Nanobody trials against an Elusimicrobiota cytoplasmic protein

The target is a cytoplasmic protein from an unclassified member of the Elusimicrobiota, and the sequence here may be only one domain of it. The binder is a nanobody, a single antibody domain that reaches its target mainly through three loops, CDR1, CDR2 and CDR3. Residues are numbered sequentially along each chain, not by an antibody scheme.

Target sequence: MNKKLLFMIFTDEACKQNHAFMYALECHKKGNKVRIILEGPAAACLNRLPEDGKFSGLFKLAKKNGLIEGVCKTAAGGCSTNKKARNVARMTEAEGLELISDLNGHAGIGRFIKNGYQVLVF

Starting nanobody: QVQLVESGGGSVQAGGSLRLSCAASGTTSDIFLVGWFRQAPGKEREGVAALYTFSGTTYYADSVKGRFTVSLDNAKNTVYLQMNSLKPEDTALYYCAALLLENLLDEDNEDYYYWGQGTQVTVSA

The predicted pose of the binder on its target:
Amino acid sequence: MNKKLLFMIFTDEACKQNHAFMYALECHKKGNKVRIILEGPAAACLNRLPEDGKFSGLFKLAKKNGLIEGVCKTAAGGCSTNKKARNVARMTEAEGLELISDLNGHAGIGRFIKNGYQVLVF
Amino acid sequence: QVQLVESGGGSVQAGGSLRLSCAASGTTSDIFLVGWFRQAPGKEREGVAALYTFSGTTYYADSVKGRFTVSLDNAKNTVYLQMNSLKPEDTALYYCAALLLENLLDEDNEDYYYWGQGTQVTVSA
């Protein structure tokens, strides 16, 4: 397989997040170019890393293979009284991942479309 | 070729302690999930303890909870099972098993991909 796939993950549902990572990793293993962007409510999935054994493995493997493009900056760092929302930007940086803001503070997809990526939304 | 080798078994009186070790070799991959299992004569193999290495979450069988502790030394690729307050009922052949990060999504994946040969623990009254 030799396709280019962008996985845009918006969902806050843990099962769908797990599957999106699994499909991204499966596609990568089959020889496709894969990138993952965490947007909207999905940015908070970083809070699952110290609590969910299986997700931590999926995330670590995706990161080890360079699949995680980054996390939407607005979704990760918005000004809030919600401790989870304030912590996501710090966790993103601690993981060595980019906070993406190239679309008016959000993570854009235009550069992927221009480069021939098919976009999968979760 | 990945190998798991258990050590640290032996004979001990009830109330005593033992520390089992499980050394992984033949790979540079990170251990993702590790488990300890035991099998007494005439009984089915049972799970004793498990550790997800990246999250740090652990599981223990009710019969050993509070007495056994599983841990990992990443630098040595070695997993430990600290067994305290041992009882005659803990007498069994103890196995370690592991799933490596690189094998997380292998299509023929069981929860554990590699198994050791076992180390005997005997607890006398």

Both the complexes and the verdicts on binding below are computed from predicted structures; nothing here has been measured.

The site is a mostly helical face of the target. Target residues M22, L25, L58 and L61 offer greasy surface, G53 and G57 leave room for a partner to come close, and K29, K54, K60 and K64 bring positive charge. A short loop, P50 to D52, lies at one edge. In the starting model, the binder's CDR1 places F32 against G53 and G57. CDR2 covers the G53 side and the loop with Y52, F54, S55 and T57. CDR3 lays L101, L104 and L105 on the greasy surface, and D106 forms a salt bridge with K29.

Each trial is made from the running best and compared with it.

1. Trial 1 makes three replacements: S to L at position 55 in CDR2, and L to Y at positions 101 and 104 in CDR3. The variant is a much poorer predicted binder, and the running best stays. Before the change, S55 sits on P50, L101 on G57 and L61, and L104 on G57, L58 and L61. Afterwards the model finds no dependable placement for any of the three. Larger, more polar tyrosines may suit this greasy surface less well than leucines, but the trial cannot separate them from L55.

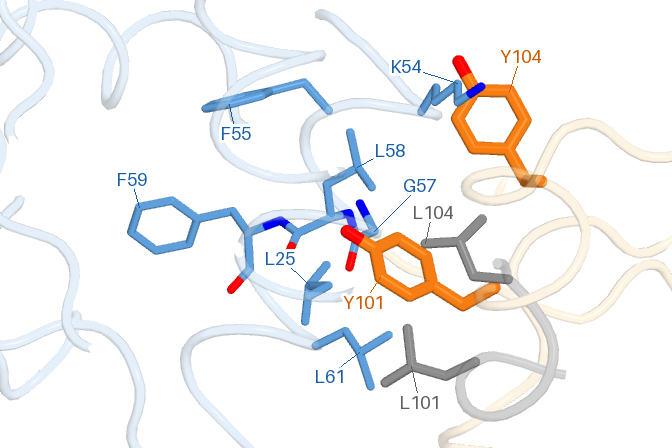
L to Y at positions 101 and 104, laid onto the earlier pose near target residues G57, L58 and L61, with old side chains gray, new ones orange and the target's blue. The close-ups each come from a single predicted structure, whose polar contacts are dashed; the text follows the consensus of the predictions, so the two can differ.

2. Trial 2 combines F to L at position 54, S to T at position 55 and L to A at position 101. Together they are expected to reduce affinity greatly, so none is carried forward. F54 had rested on S56 and K60, S55 on P50, and L101 on G57 and L61; the new side chains have no reliable pose. Two of the replacements shrink a hydrophobic side chain, which could cost contact area, though the blame cannot be divided here.

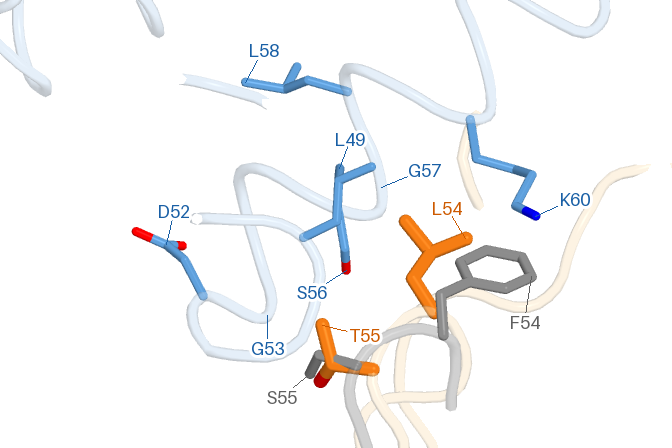
S to T at position 55 and F to L at position 54, laid onto the earlier pose near target residues G53, S56 and K60.

3. Trial 3 tests S to T at position 55 alone. Predicted affinity is higher, and T55 joins the running best. Where S55 touched only P50, T55 reaches both P50 and G53, plausibly because its extra methyl group adds surface. Elsewhere, the binder's E107 gains a salt bridge with K54, while F32 gives up its contact with G53. As T55 is helpful alone, the loss in trial 2 more likely involves L54, A101 or both.

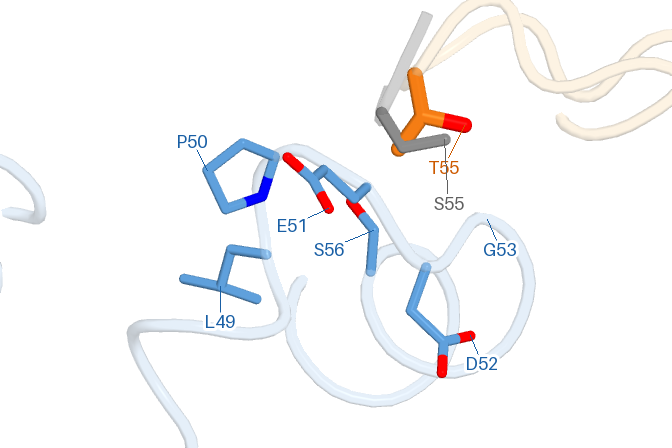
S to T at position 55, beside target residues P50 and G53.

4. Trial 4 brings T to P at position 57, L to F at position 101 and D to G at position 106. Predicted binding is far weaker, and the running best is kept. T57 had only light contact with E51 and G53, and D106 only brushed K29, whereas L101 lay firmly against G57, K60 and L61. No trustworthy pose emerges for the new residues. Loss of the negative charge at 106 and the bulkier ring at 101 are both possible causes, and the trial isolates neither.

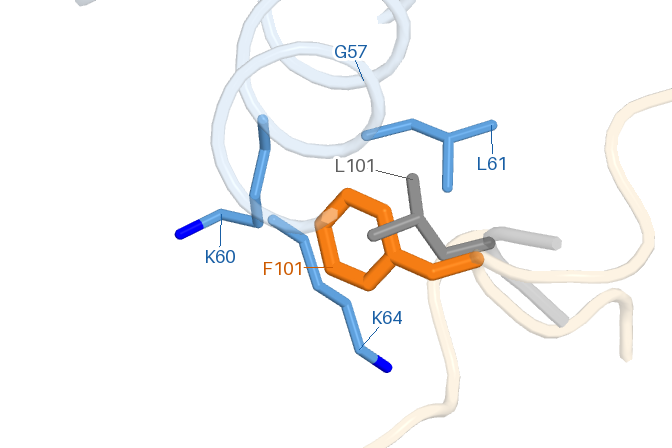
L to F at position 101, laid onto the earlier pose near target residues G57, K60 and L61.

5. Trial 5 makes one replacement, L to F at position 104. It is predicted to be severely harmful and is dropped. L104 sits on G57 and L58; F104 keeps L58 and picks up K54 but loses G57. The likely reason is size: the aromatic ring seems to fit less well beside G57 than leucine does.

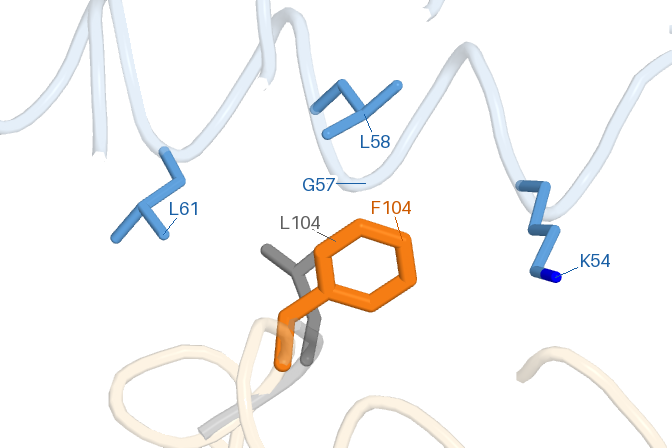
L to F at position 104, near target residues K54, G57 and L58.

6. Trial 6 joins T to I at position 28, T to V at position 55 and E to D at position 102. The result is a poorer predicted binder, by a plain rather than a large margin, and the running best stands. Position 28 has no steady contact with the target before or after. V55 holds P50 but loses G53, while D102 gains a salt bridge with K64 where E102 had only grazed L61. Valine has no hydroxyl, so the polar part of threonine may matter at 55, but three changes came together.

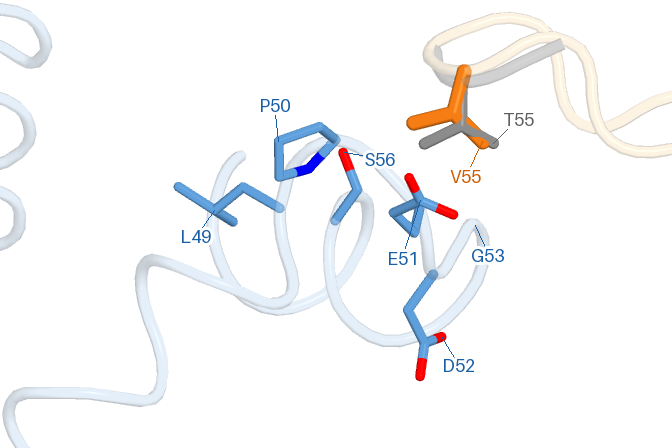
T to V at position 55, beside target residues P50 and G53.

7. Trial 7 tries F to V at position 54, T to L at position 55 and L to Y at position 105. Predicted affinity is much lower, so all three are set aside. The old residues cover a wide stretch: F54 on G57 and K60, T55 on P50 and G53, and L105 on M22 and L25. None of their successors is placed with confidence. Valine is much smaller than phenylalanine and may leave K60 poorly covered, though either of the other changes could also be at fault.

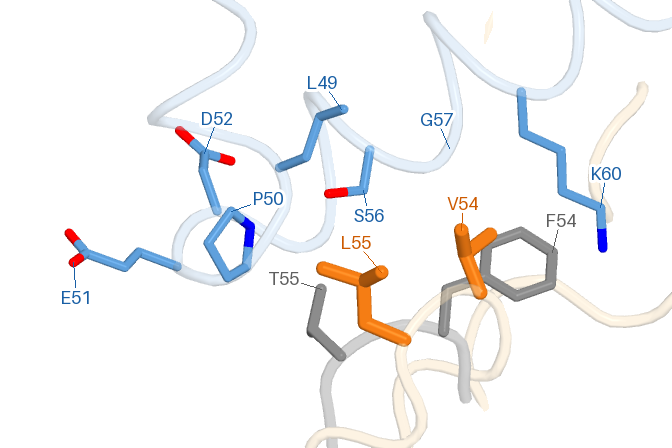
T to L at position 55 and F to V at position 54, near target residues P50, G57 and K60.

8. Trial 8 combines F to L at position 32, T to P at position 55 and L to F at position 104. This variant is expected to bind far more weakly, and the running best does not change. F32 had been touching K54 and G57, T55 sat on P50 and G53, and L104 on G57 and L58; the replacements have no settled pose. F104 was already costly alone in trial 5, so it may account for much of the loss, which leaves L32 and P55 unjudged.

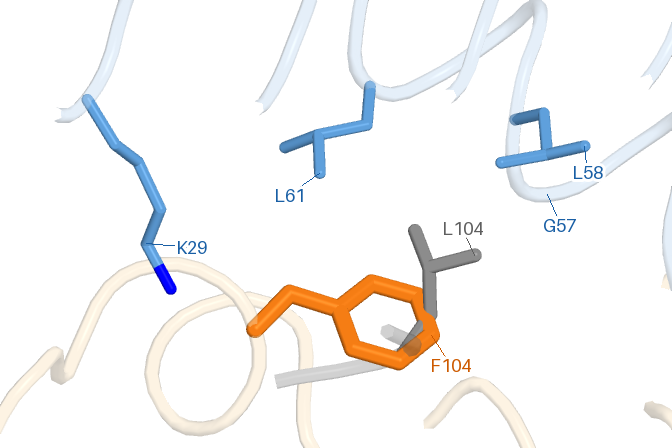
L to F at position 104, laid onto the earlier pose near target residues G57, L58 and L61.

9. Trial 9 replaces F with L at position 54 and nothing else. Even alone, this is predicted to be badly harmful, and F54 stays. The phenylalanine lies over G57 and K60, while the leucine gets no convincing pose. Leucine is still hydrophobic, so greasiness alone does not seem to be enough; the broad aromatic ring probably matters next to the lysine.

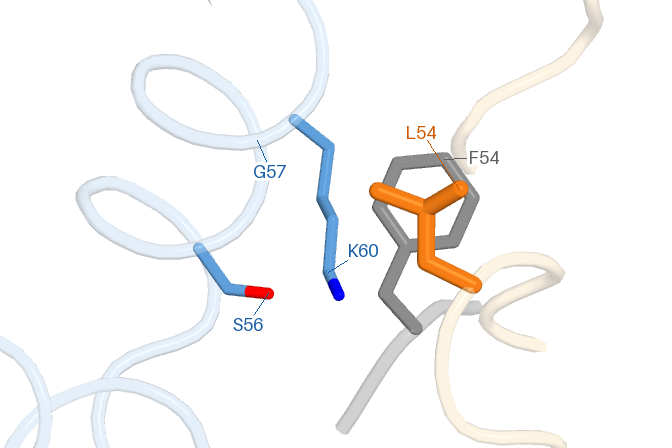
F to L at position 54, near target residues S56, G57 and K60.

10. Trial 10 introduces F to Y at position 32, L to I at position 104 and D to E at position 106. Predicted binding is stronger, and all three enter the running best. Y32 keeps the contacts of F32 with K54 and G57. I104 holds G57 and L58 and adds K54, while E106 loses the light touch on K29. Nearby, L105 also reaches E26. Isoleucine stays greasy without the bulk of a ring, which may be why it suits position 104, but the gain belongs to the set.

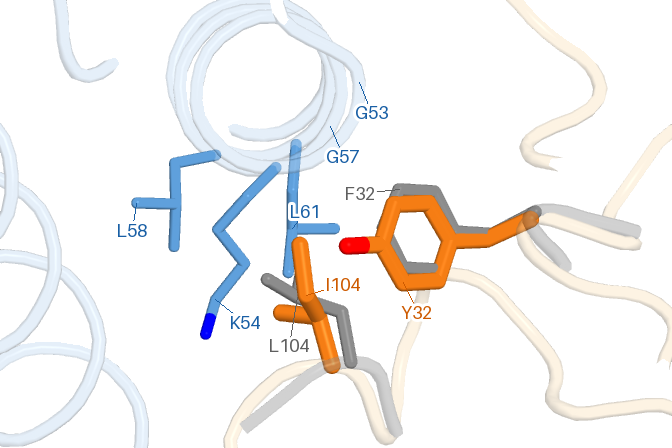
L to I at position 104 and F to Y at position 32, near target residues K54, G57 and L58.

11. Trial 11 changes E to D at position 102. It is predicted to be harmless but no improvement, so E102 is retained. E102 lightly touches K29 and L61, and D102 forms a salt bridge with K64 instead. Both carry a negative charge near lysines, which may be why they come out level. The same replacement was part of trial 6, so the loss there more likely comes from I28 or V55.

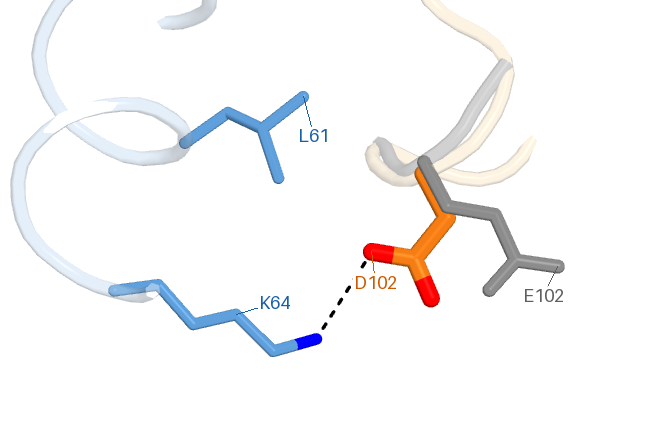
E to D at position 102, near target residues L61 and K64.

12. Trial 12 puts A in place of E at position 102. Predicted affinity falls sharply, and the running best is unchanged. A102 still brushes L61 but no longer reaches K29, and F54 loses its contact with G57. Set beside the harmless aspartate, this suggests that the negative charge at 102 is worth keeping, even though its direct contacts are slight.

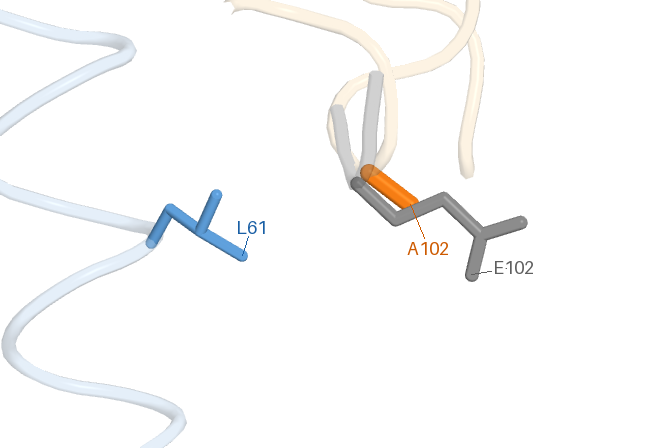
E to A at position 102, near target residue L61.

13. Trial 13 replaces L with Y at position 101. The variant is a far poorer predicted binder, despite some new contacts, and L101 remains. Y101 keeps K60 and L61 and adds K64, with a hydrogen bond to it, and T55 gains a hydrogen bond to the backbone of G53. Against that, position 101 loses G57, and the binder's D30 loses its salt bridge with K64. The new polar contact apparently does not repay those losses.

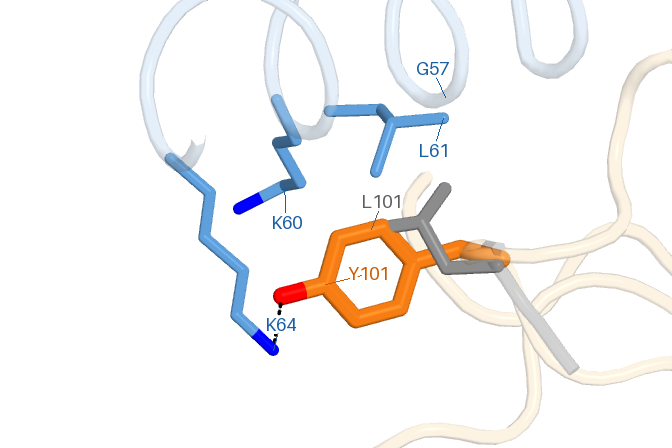
L to Y at position 101, near target residues G57, K60, L61 and K64.

14. Trial 14 returns position 32 from Y to F. Predicted affinity is essentially unchanged, so Y32 is kept. F32 touches K54 and G57 as the tyrosine does, and G53 as well. The hydroxyl seems to add little, and the aromatic ring common to both is probably what counts. The gain in trial 10 is therefore more likely to rest on I104, E106 or the combination than on Y32 alone.

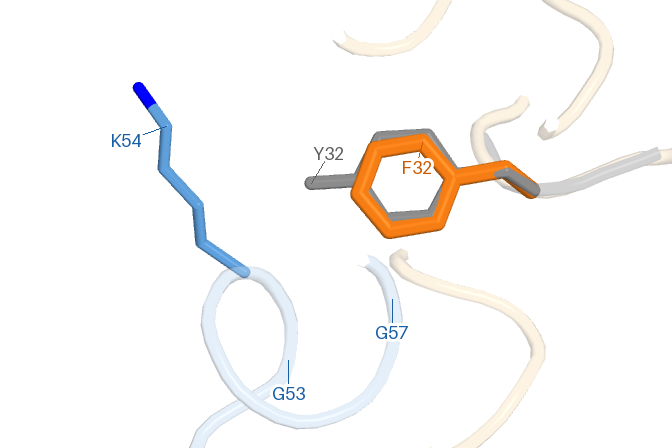
Y to F at position 32, near target residues G53, K54 and G57.

15. Trial 15 makes S to D at position 29, L to N at position 99 and E to P at position 107. The set is expected to reduce affinity greatly and is not carried forward. Neither S29 nor L99 has a steady target contact, but E107 holds a salt bridge with K54. Proline has no charge with which to replace it, a plausible part of the loss. The new residues have no dependable pose, and the contacts do not show what D29 or N99 contributes.

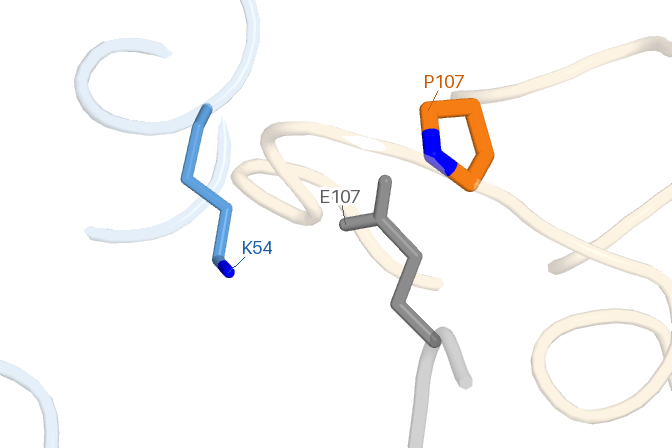
E to P at position 107, laid onto the earlier pose near target residue K54.

16. Trial 16 exchanges L for K at position 105. It is predicted to be strongly harmful, and L105 stays. The leucine rests on M22, L25 and E26, whereas the lysine is not placed reliably. Although E26 could attract a positive charge, M22 and L25 are greasy, and a charged side chain is probably a poor match for them.

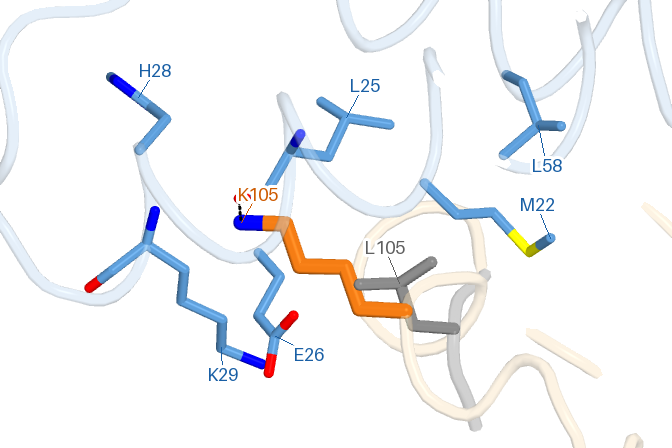
L to K at position 105, near target residues M22, L25 and E26.

17. Trial 17 changes Y to D at position 32, Y to L at position 52 and F to T at position 54. Predicted binding is much weaker, and the running best holds. Three aromatic residues go at once: Y32 from K54 and G57, Y52 from G53, and F54 from G57 and K60. Their replacements have no clear pose. Loss of the rings is a likely cause, with position 54 already known to be sensitive, but the share due to D32 or L52 stays open.

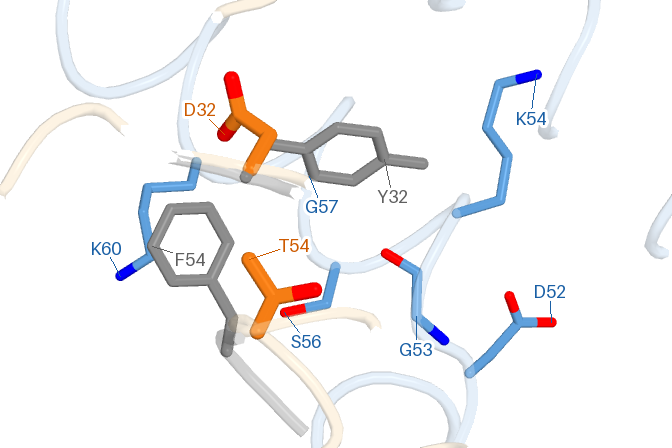
Y to D at position 32 and F to T at position 54, laid onto the earlier pose near target residues K54, G57 and K60.

The overall best is the design from trial 10. It differs from the start by F32Y, S55T, L104I and D106E, and is predicted to bind far more strongly than the starting nanobody.

Final nanobody: QVQLVESGGGSVQAGGSLRLSCAASGTTSDIYLVGWFRQAPGKEREGVAALYTFTGTTYYADSVKGRFTVSLDNAKNTVYLQMNSLKPEDTALYYCAALLLENILEEDNEDYYYWGQGTQVTVSA

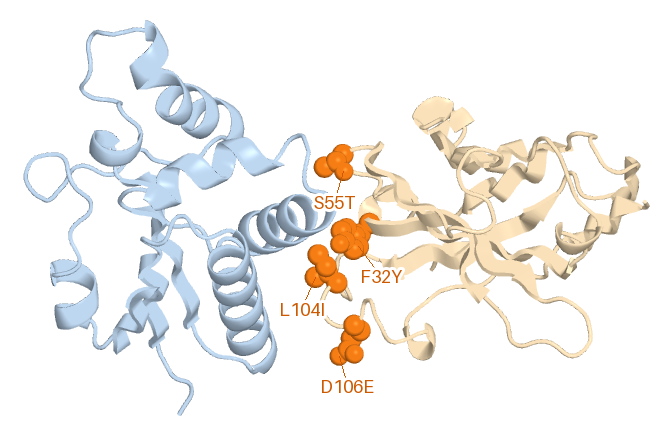
The whole final complex, with the target pale blue, the binder pale orange and the side chains that differ from the start shown as orange spheres.

What this target wants from a binder

The predictions favor a greasy CDR3 core. Position 101 wants leucine, since tyrosine alone is costly. Position 104 favors a ring-free hydrophobic side chain: leucine and isoleucine both serve, while phenylalanine is harmful alone. Position 105 wants a hydrophobic residue over M22 and L25, and lysine should be avoided.

In CDR2, phenylalanine at 54 is the clearest need, as even leucine fails there. Threonine at 55 is better than serine; valine, leucine and proline appear only in losing combinations, so the case against them is weaker. Y52 and T57 touch G53 and E51 in the final model, but neither was tested alone. In CDR1, position 32 accepts tyrosine or phenylalanine equally well, and aspartate or leucine there remains unproven.

Around the lysines, the predictions favor negative charge. Position 102 takes glutamate or aspartate but not alanine. D30 and E107 form salt bridges with K64 and K54 in the final model, which makes them sensible to keep, though neither has been isolated. E106 came in with a winning set, so its own value is unknown.